# Mutations in a minibinder against a Spirochaetales cyclase family protein

The target was a cyclase family protein from Spirochaetales, possibly a single domain of it.

Target sequence: MKSWDKMYRTAELINLSHTLSDGDVSYPGDPPTLIREWATLEKDHFRLKQISFGSHSSTHMDSPSHLIQEGRSLDSYSPSAFFHEAFVLDCRGLLSIGEKEVGVVPSAVTAVLFLTGWQEHWNQERYLEDPPLLTKGATSLLLERGVRMFGFDSPSCDELSSESLPIHHLIFSYDGLILENLCNLDRIAGKIVSLVALPMLLSESDGAPARVIASSTL

Starting binder sequence: MKFEDLPERIRERLLRAFEVAAEFYPDLSPEEIISKFLELNIRAYLKKYYSEEEVEEILEEFLKELEKR

Computed backbone of the complex, before any changes:
Amino acid sequence: MKSWDKMYRTAELINLSHTLSDGDVSYPGDPPTLIREWATLEKDHFRLKQISFGSHSSTHMDSPSHLIQEGRSLDSYSPSAFFHEAFVLDCRGLLSIGEKEVGVVPSAVTAVLFLTGWQEHWNQERYLEDPPLLTKGATSLLLERGVRMFGFDSPSCDELSSESLPIHHLIFSYDGLILENLCNLDRIAGKIVSLVALPMLLSESDGAPARVIASSTL
Amino acid sequence: MKFEDLPERIRERLLRAFEVAAEFYPDLSPEEIISKFLELNIRAYLKKYYSEEEVEEILEEFLKELEKR
Repeated sequence: MKSWDKMYRTAELINLSHTLSDGDVSYPGDPPTLIREWATLEKDHFRLKQISFGSHSSTHMDSPSHLIQEGRSLDSYSPSAFFHEAFVLDCRGLLSIGEKEVGVVPSAVTAVLFLTGWQEHWNQERYLEDPPLLTKGATSLLLERGVRMFGFDSPSCDELSSESLPIHHLIFSYDGLILENLCNLDRIAGKIVSLVALPMLLSESDGAPARVIASSTL
Repeated sequence: MKFEDLPERIRERLLRAFEVAAEFYPDLSPEEIISKFLELNIRAYLKKYYSEEEVEEILEEFLKELEKR
């Protein structure tokens, strides 16, 4: 049995977000991530950086407004939407993640994190090549069970060539949220974890970079 | 394939990415901006529509277009 105090004080916390770095890989066609010094201690007596990035840069959360005209923006979700019991499904070696594969997901979780192994290719050309896909059947099954947070250590759960993004749309039709570009999922494979995924609070945003943290359950 | 032969949507996306980076790093040459910040993204984006040989040609023509400025 766990509580906020127990998770916060006693559990080992594992970071699931990439460091946001100057020149990071971005989804094909998206804005680049750029970070430079604006002020230095030597010249200005304080440090400050200028930062430019797309709303879907690095480890980030997608909201329904990304693809749906009247879809919820990220800032309309209460903070409780960002805390979950999550199962980490080991999907390494698969080309597609179907109903059979998700059948092992425990019924009590509200989030699933999909370990595809793509995290190993971060900032490499391979990262943007044919990540494993989530099927409509698997997605529907999880949504019907009450899963509302879907996380991936890859750039997308849909084909990168897709214009329609059918899996994104399906998740968003239930007001679900998507985490992309997660890392360190191999350290928690097969476990149920307490998940905290806190997106940057951007006005009316279709998505935002997020700090994602998992803790062991006791 | 020449840069001007690309669909407008693709040309605009490439130019927007470059302009953001060029404004951010005004002292870098177009070649430096492409190689340091944009090349992997542009290659992956163009590969959705074009062969590897075409992608290389488009990048070369894009750089030539940027250097005219």

All structures and outcomes below are computed predictions, and none was tested experimentally.

## Helix 1 and the target's strands

Trial 1 introduced R13L and F24K into helix 1 of the starting binder, the initial baseline. R13 had rested against target G29. F24 had lain across target L34, I35, R36, Q50, I51 and S52, with its backbone hydrogen-bonded to R36. The mutant was classified as strongly affinity-reducing in the prediction. No reliable binding arrangement emerged. Replacing a broad aromatic contact with a charge near target R36 was a plausible cause, although R13L could have contributed.

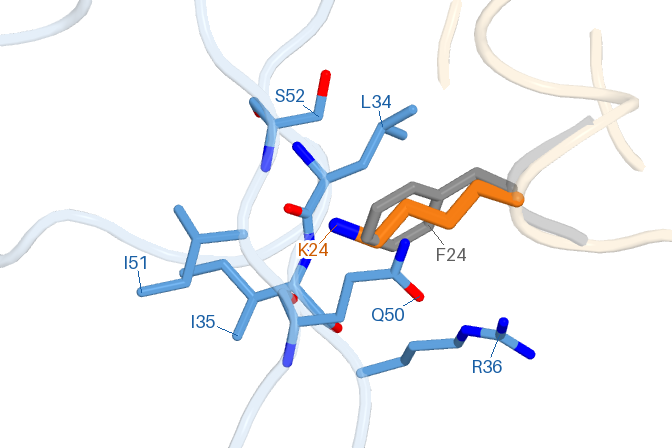
F24K, laid onto the earlier design's pose, with the old side chain in gray, the new one in orange and target L34–R36 and Q50–S52 in blue. Here and below, any dashes link polar atoms that lie close in one sampled model; some don't hold up in repeat predictions, and the text doesn't count them.

Trial 2 made F24N alone, replacing the same ring on the target's strands. With this mutation present, the binder's hold was predicted to loosen greatly. Its placement was again uncertain. A short, polar amide probably could not cover the surface that phenylalanine had buried.

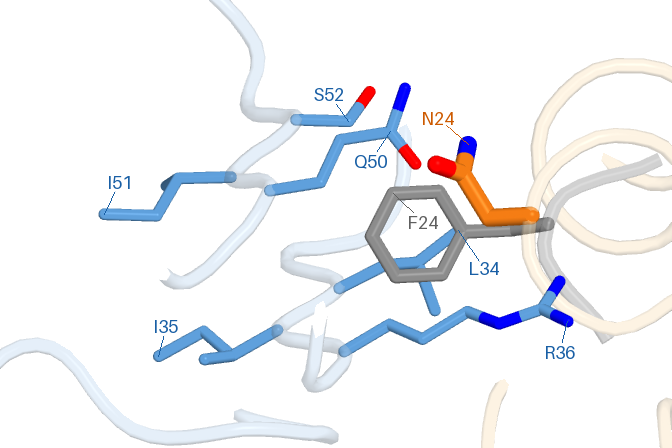
F24N beside target L34–R36 and Q50–S52.

## The N-terminal loop and the middle of helix 2

Trial 3 made P7S, in a binder loop where proline had no consistent contact with the target. The variant was about equal to the baseline in predicted binding. Serine also made no lasting contact, which likely explained the indifference, and the baseline was unchanged.

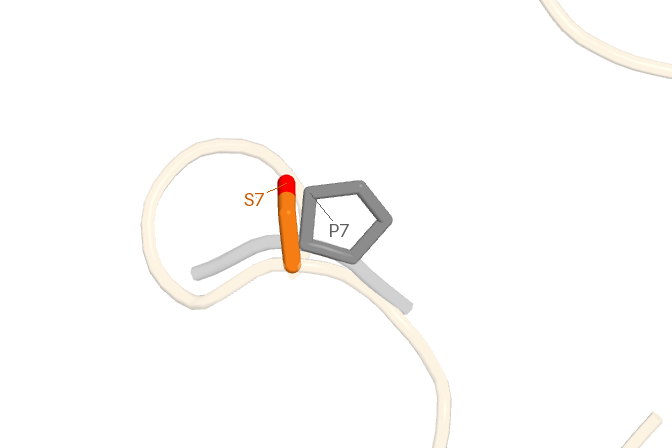
P7S, with no target residue near enough to be drawn.

Trial 4 combined L40I and N41S in helix 2. L40 had touched target E125, while N41 had hydrogen-bonded to target S26, including its backbone. For this variant, predicted binding improved, and it became the baseline. I40 kept the E125 contact and added target V25, while S41 sat against S26 without the former hydrogen bonds. The added hydrophobic contact may have helped, or the smaller serine may have let the helix settle closer; the trial did not separate the two.

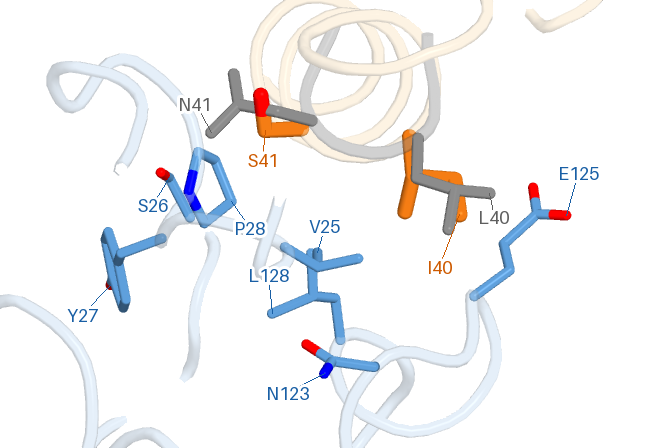
L40I and N41S among target V25–P28, N123, E125 and L128.

## The end of helix 1 and its neighbors

Trial 5 made Y25V in the loop after helix 1. The tyrosine had lain against target L34 and R36 and formed hydrogen bonds to D22 and the backbone of I35. The predicted classification was strongly affinity-reducing. The variant had no dependable position on the target. Valine lacks both the ring and the hydroxyl, so it probably gave up packing and polar anchoring together.

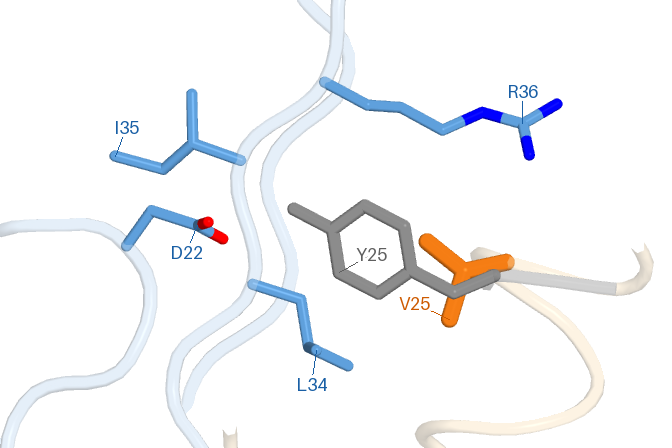
Y25V beside target D22 and L34–R36.

Trial 6 paired F24I with I40R. F24 had covered the target's strands around L34 and Q50, and I40 had contacted target V25 and E125. With both mutations present, the modelled hold loosened sharply. No new contacts could be assigned with confidence. Given the F24N result, losing the ring may have been enough, but arginine beside the hydrophobic V25 was also a possible cost.

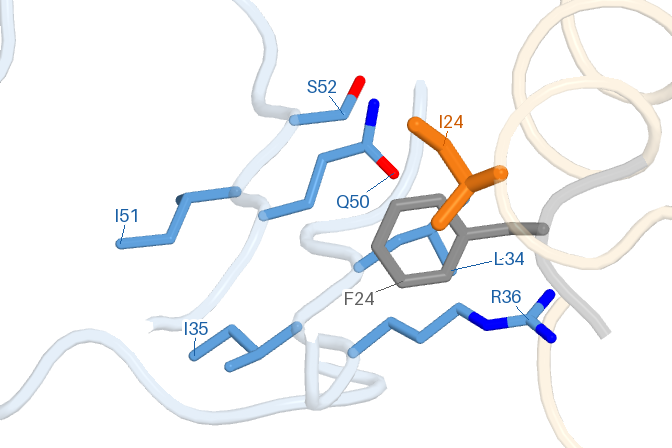
F24I beside target L34–R36 and Q50–S52.

Trial 7 made F24Y, adding only a hydroxyl to the ring that lay on those strands. This variant was predicted to be a far weaker binder than the baseline. The bound arrangement was unresolved. Aromatic character was evidently insufficient, and the site may have had neither room nor a polar partner for the hydroxyl.

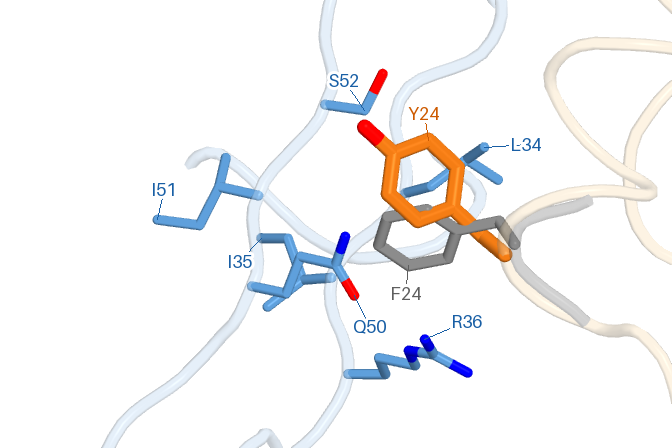
F24Y, laid onto the earlier design's pose, with target L34–R36 and Q50–S52.

Trial 8 made V20F in helix 1, where valine had touched target P32. Predicted binding deteriorated greatly. The variant could not be placed reliably, possibly because the much larger ring crowded the target's loop and displaced the neighboring binder residues.

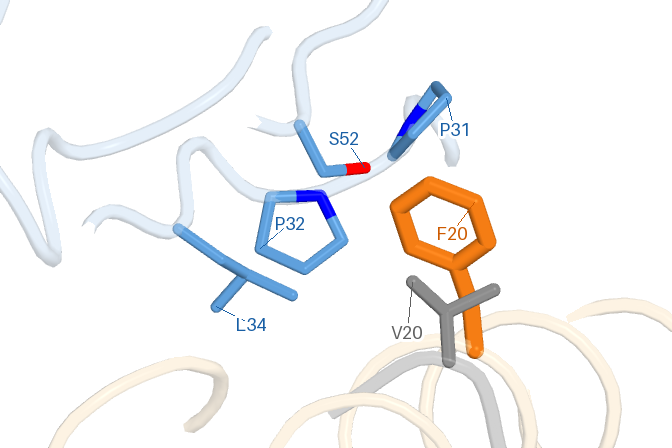
V20F near target P31, P32, L34 and S52.

Trial 9 combined A21G and Y25L. Both original residues had contacted target L34, and Y25 had also touched R36 and hydrogen-bonded to D22 and I35. The mutant fell into the strongly affinity-reducing class by prediction. It yielded no trustworthy complex. Leucine, like valine, could not supply tyrosine's side-chain hydrogen bonds, while glycine removed a methyl contact and tends to destabilize helices. Either could have been responsible.

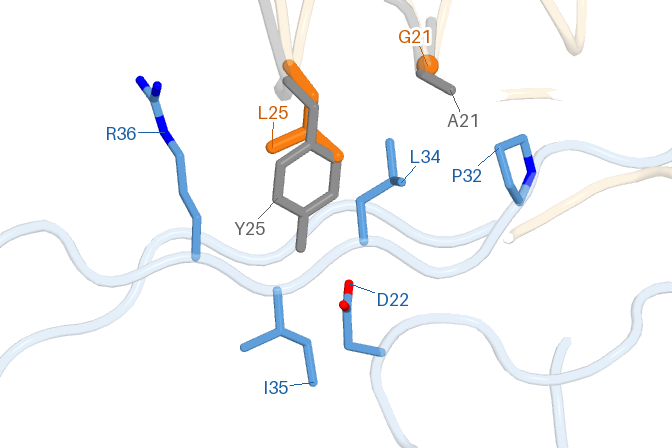
A21G and Y25L near target D22, P32 and L34–R36.

## Helix 2 and the target's loops

Trial 10 made K48Y, replacing a lysine that had rested against target S161. With tyrosine present, the binder's hold was expected to become much looser. Its position on the target was uncertain. The site may have needed a flexible, positively charged side chain, although the single contact with S161 did not explain so large an effect.

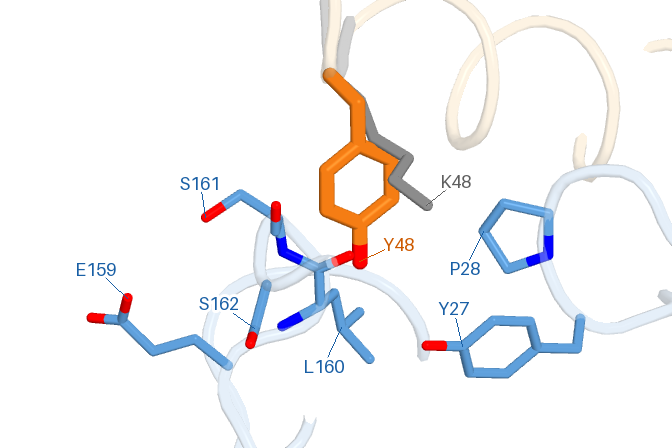
K48Y, laid onto the earlier design's pose, with target Y27, P28 and E159–S162.

Trial 11 paired K36Y with I40V. K36 had only grazed target G23, whereas I40 had lain against target V25 and E125. The variant was a far weaker binder than the baseline in the prediction. No clear binding mode was found. Valine may have been too short to fill the site, or tyrosine too bulky near G23, but neither was tested alone.

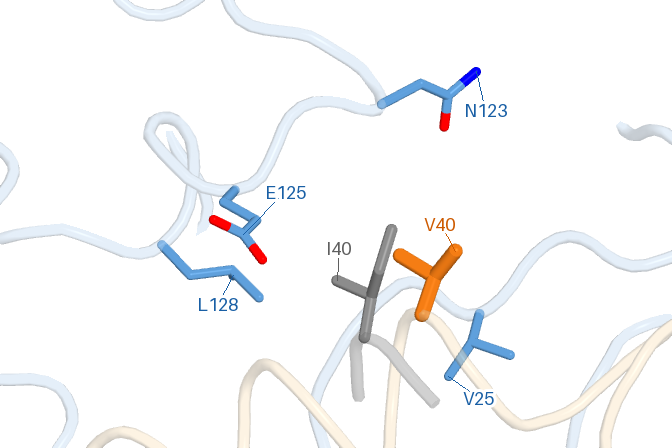
I40V near target V25, N123, E125 and L128.

Trial 12 made Y49R, replacing a tyrosine that had hydrogen-bonded to target E163. Predicted binding improved, and the mutation was carried into the baseline. R49 itself only brushed target S161, but contacts shifted elsewhere. Binder R13 gained a salt bridge to target D30, binder R43 reached target E125, and binder S41 moved from target S26 to P28. Binder L38 and A44 lost their contacts with target P32 and P28, respectively. The arginine's direct contact did not account for the gain, which may have come from this resettling or from added positive charge near an acidic loop.

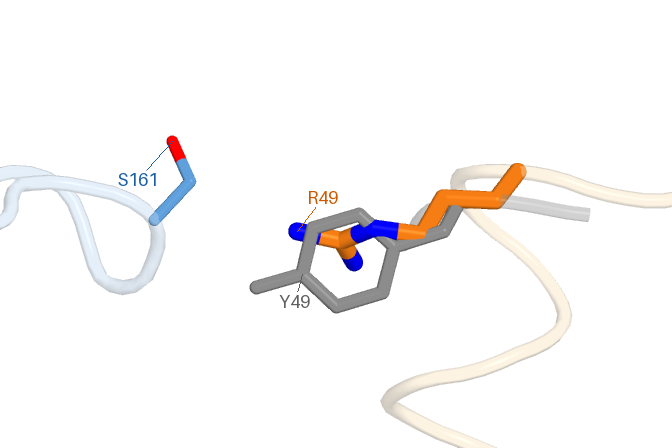
Y49R near target S161, with the old binder laid onto the new pose.

Trial 13 combined I40S and K47F. I40 had contacted target V25 and E125, and K47 had formed a salt bridge with E125. The predicted classification was affinity-reducing. S40 kept only a marginal contact with V25, while F47 lay against target E125, R126 and E129. Binder I10 and L14 reached target Y27 and P28, respectively, and binder S41 exchanged its P28 contact for a hydrogen bond to the backbone of target S26. These additions apparently did not offset the lost salt bridge, the reduced packing at position 40, or both.

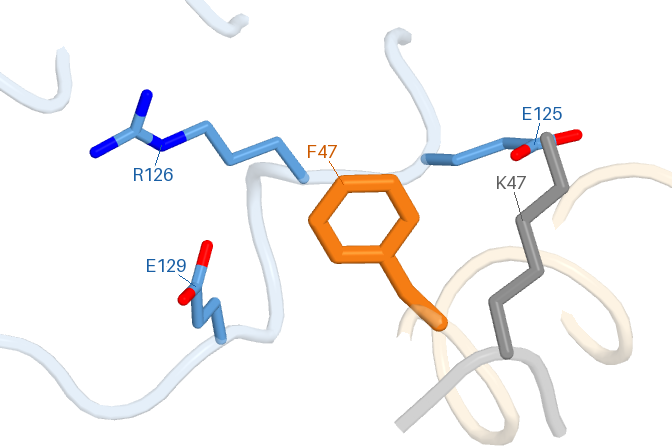
K47F near target E125, R126 and E129, with the old binder laid onto the new pose.

Trial 14 made I40F alone, at the position that touched target V25 and E125. With phenylalanine present, the predicted hold loosened. The ring contacted target N123 and Q124 instead. It was probably too large for the space isoleucine had occupied and so turned toward a more polar surface.

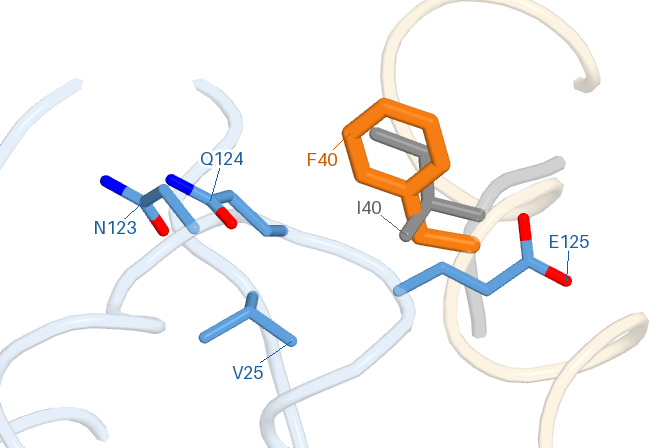
I40F near target V25 and N123–E125.

Trial 15 paired F37Y with R43K. F37 had lain against target D22, G23 and L34, and R43 against target E125. The variant was essentially no different from the baseline in computed binding and was not retained. Y37 kept the ring's contacts and added a hydrogen bond to D22, while K43 still touched E125. Both mutations preserved the existing chemistry, and the new bond may only have repaid the cost of stripping water from the polar groups.

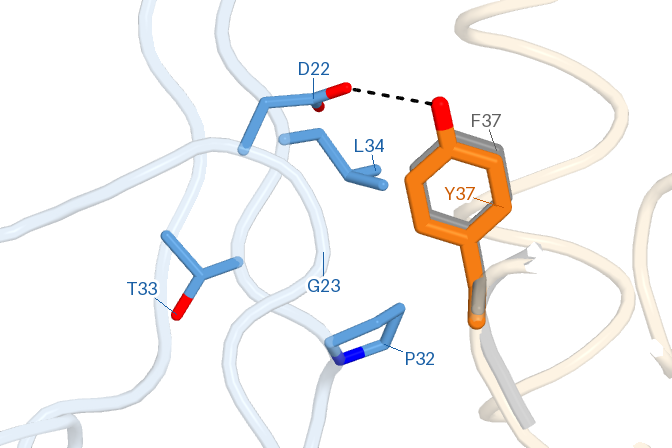
F37Y near target D22, G23 and P32–L34.

## Contacts around target D30, E125 and S161

Trial 16 combined A17S in helix 1 with R43E in helix 2. A17 had made only light contact with target D30 and P32, and R43 had rested against target E125. For this variant, predicted binding deteriorated. S17 hydrogen-bonded to the backbone of target G29 and D30, but E43 placed a negative charge close to E125. Repulsion between the glutamates was the likelier cause, although the mutations were not separated.

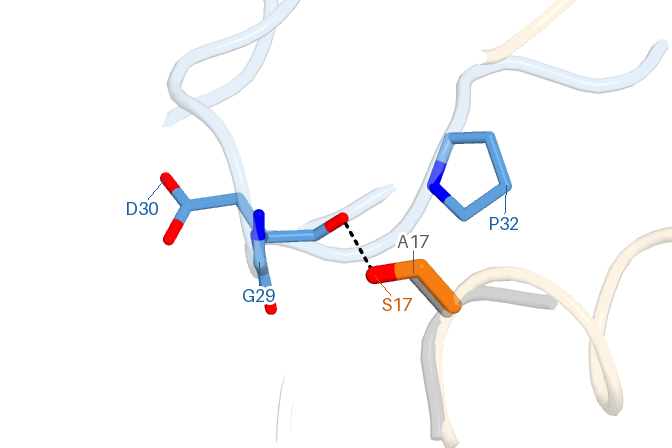
A17S near target G29, D30 and P32.

Trial 17 combined A17N and K48R. A17 had lightly touched target D30 and P32, and K48, in the current baseline, had formed a salt bridge with target D130. The mutant was classified as affinity-enhancing in the prediction and became the baseline. N17 hydrogen-bonded to the backbone of target G29 and D30 and lay against P32. R48 hydrogen-bonded to the backbone of target L160 and contacted S161.

Elsewhere, binder R13 exchanged its D30 salt bridge for a hydrogen bond to the backbone of target G29. Binder F24 and L38 regained target I51 and P32, respectively, while binder S41 lost target P28 and binder R43 lost target E125. Anchoring both helices to exposed loop backbone may have produced the gain, but neither mutation could be credited alone.

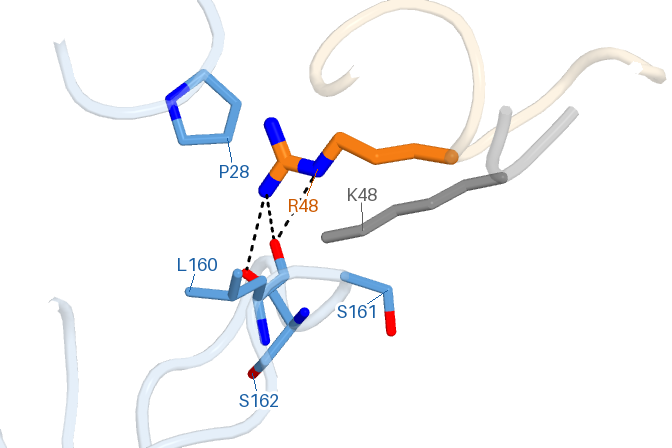
K48R near target P28 and L160–S162, with the old binder laid onto the new pose.

## The resulting interface

The best design was that of trial 17, carrying A17N, L40I, N41S, K48R and Y49R. It was predicted to bind far better than the starting design, with a confidently modelled interface. In this complex, binder S41 touched target S26 and hydrogen-bonded to the backbone of Y27 and G29, and binder R49 formed a salt bridge with target E163.

Final binder sequence: MKFEDLPERIRERLLRNFEVAAEFYPDLSPEEIISKFLEISIRAYLKRRYSEEEVEEILEEFLKELEKR

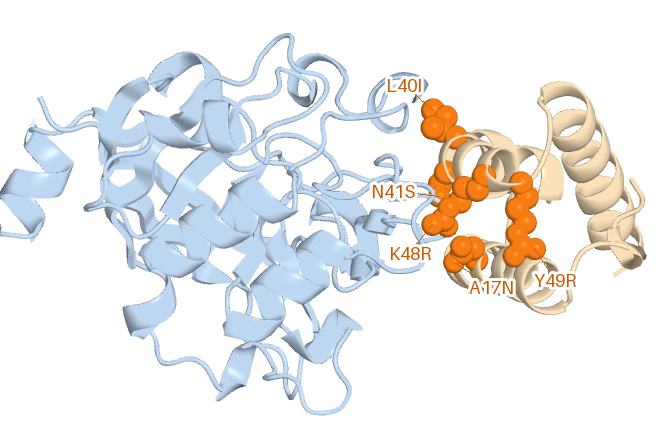
The whole final complex, with the target in pale blue, the binder in pale orange and side chains that differ from the start as orange spheres.

The predictions favored a closely fitted aromatic anchor on the target's strands: phenylalanine at binder position 24 and tyrosine at 25, supported by the small A21 and a ring at 37, all around target L34. Along the target's S26–P32 loop, they favored a design in which binder R13, N17 and S41 hydrogen-bonded to the backbone, while L38, A44 and Y45 covered the target's prolines. Binder position 40 was best served by a medium-sized hydrophobic side chain, such as isoleucine, against target V25. Arginines at binder positions 48 and 49 suited the target's L160–E163 loop.

The predictions argued against replacing binder F24, even with tyrosine, against aliphatic residues at 25, and against the aromatic rings tried at 20, 40 and 48. Less certainly, because the evidence came from paired mutations, they also disfavored shrinking position 40, removing the positive charge at 47, and placing an acidic side chain near target E125.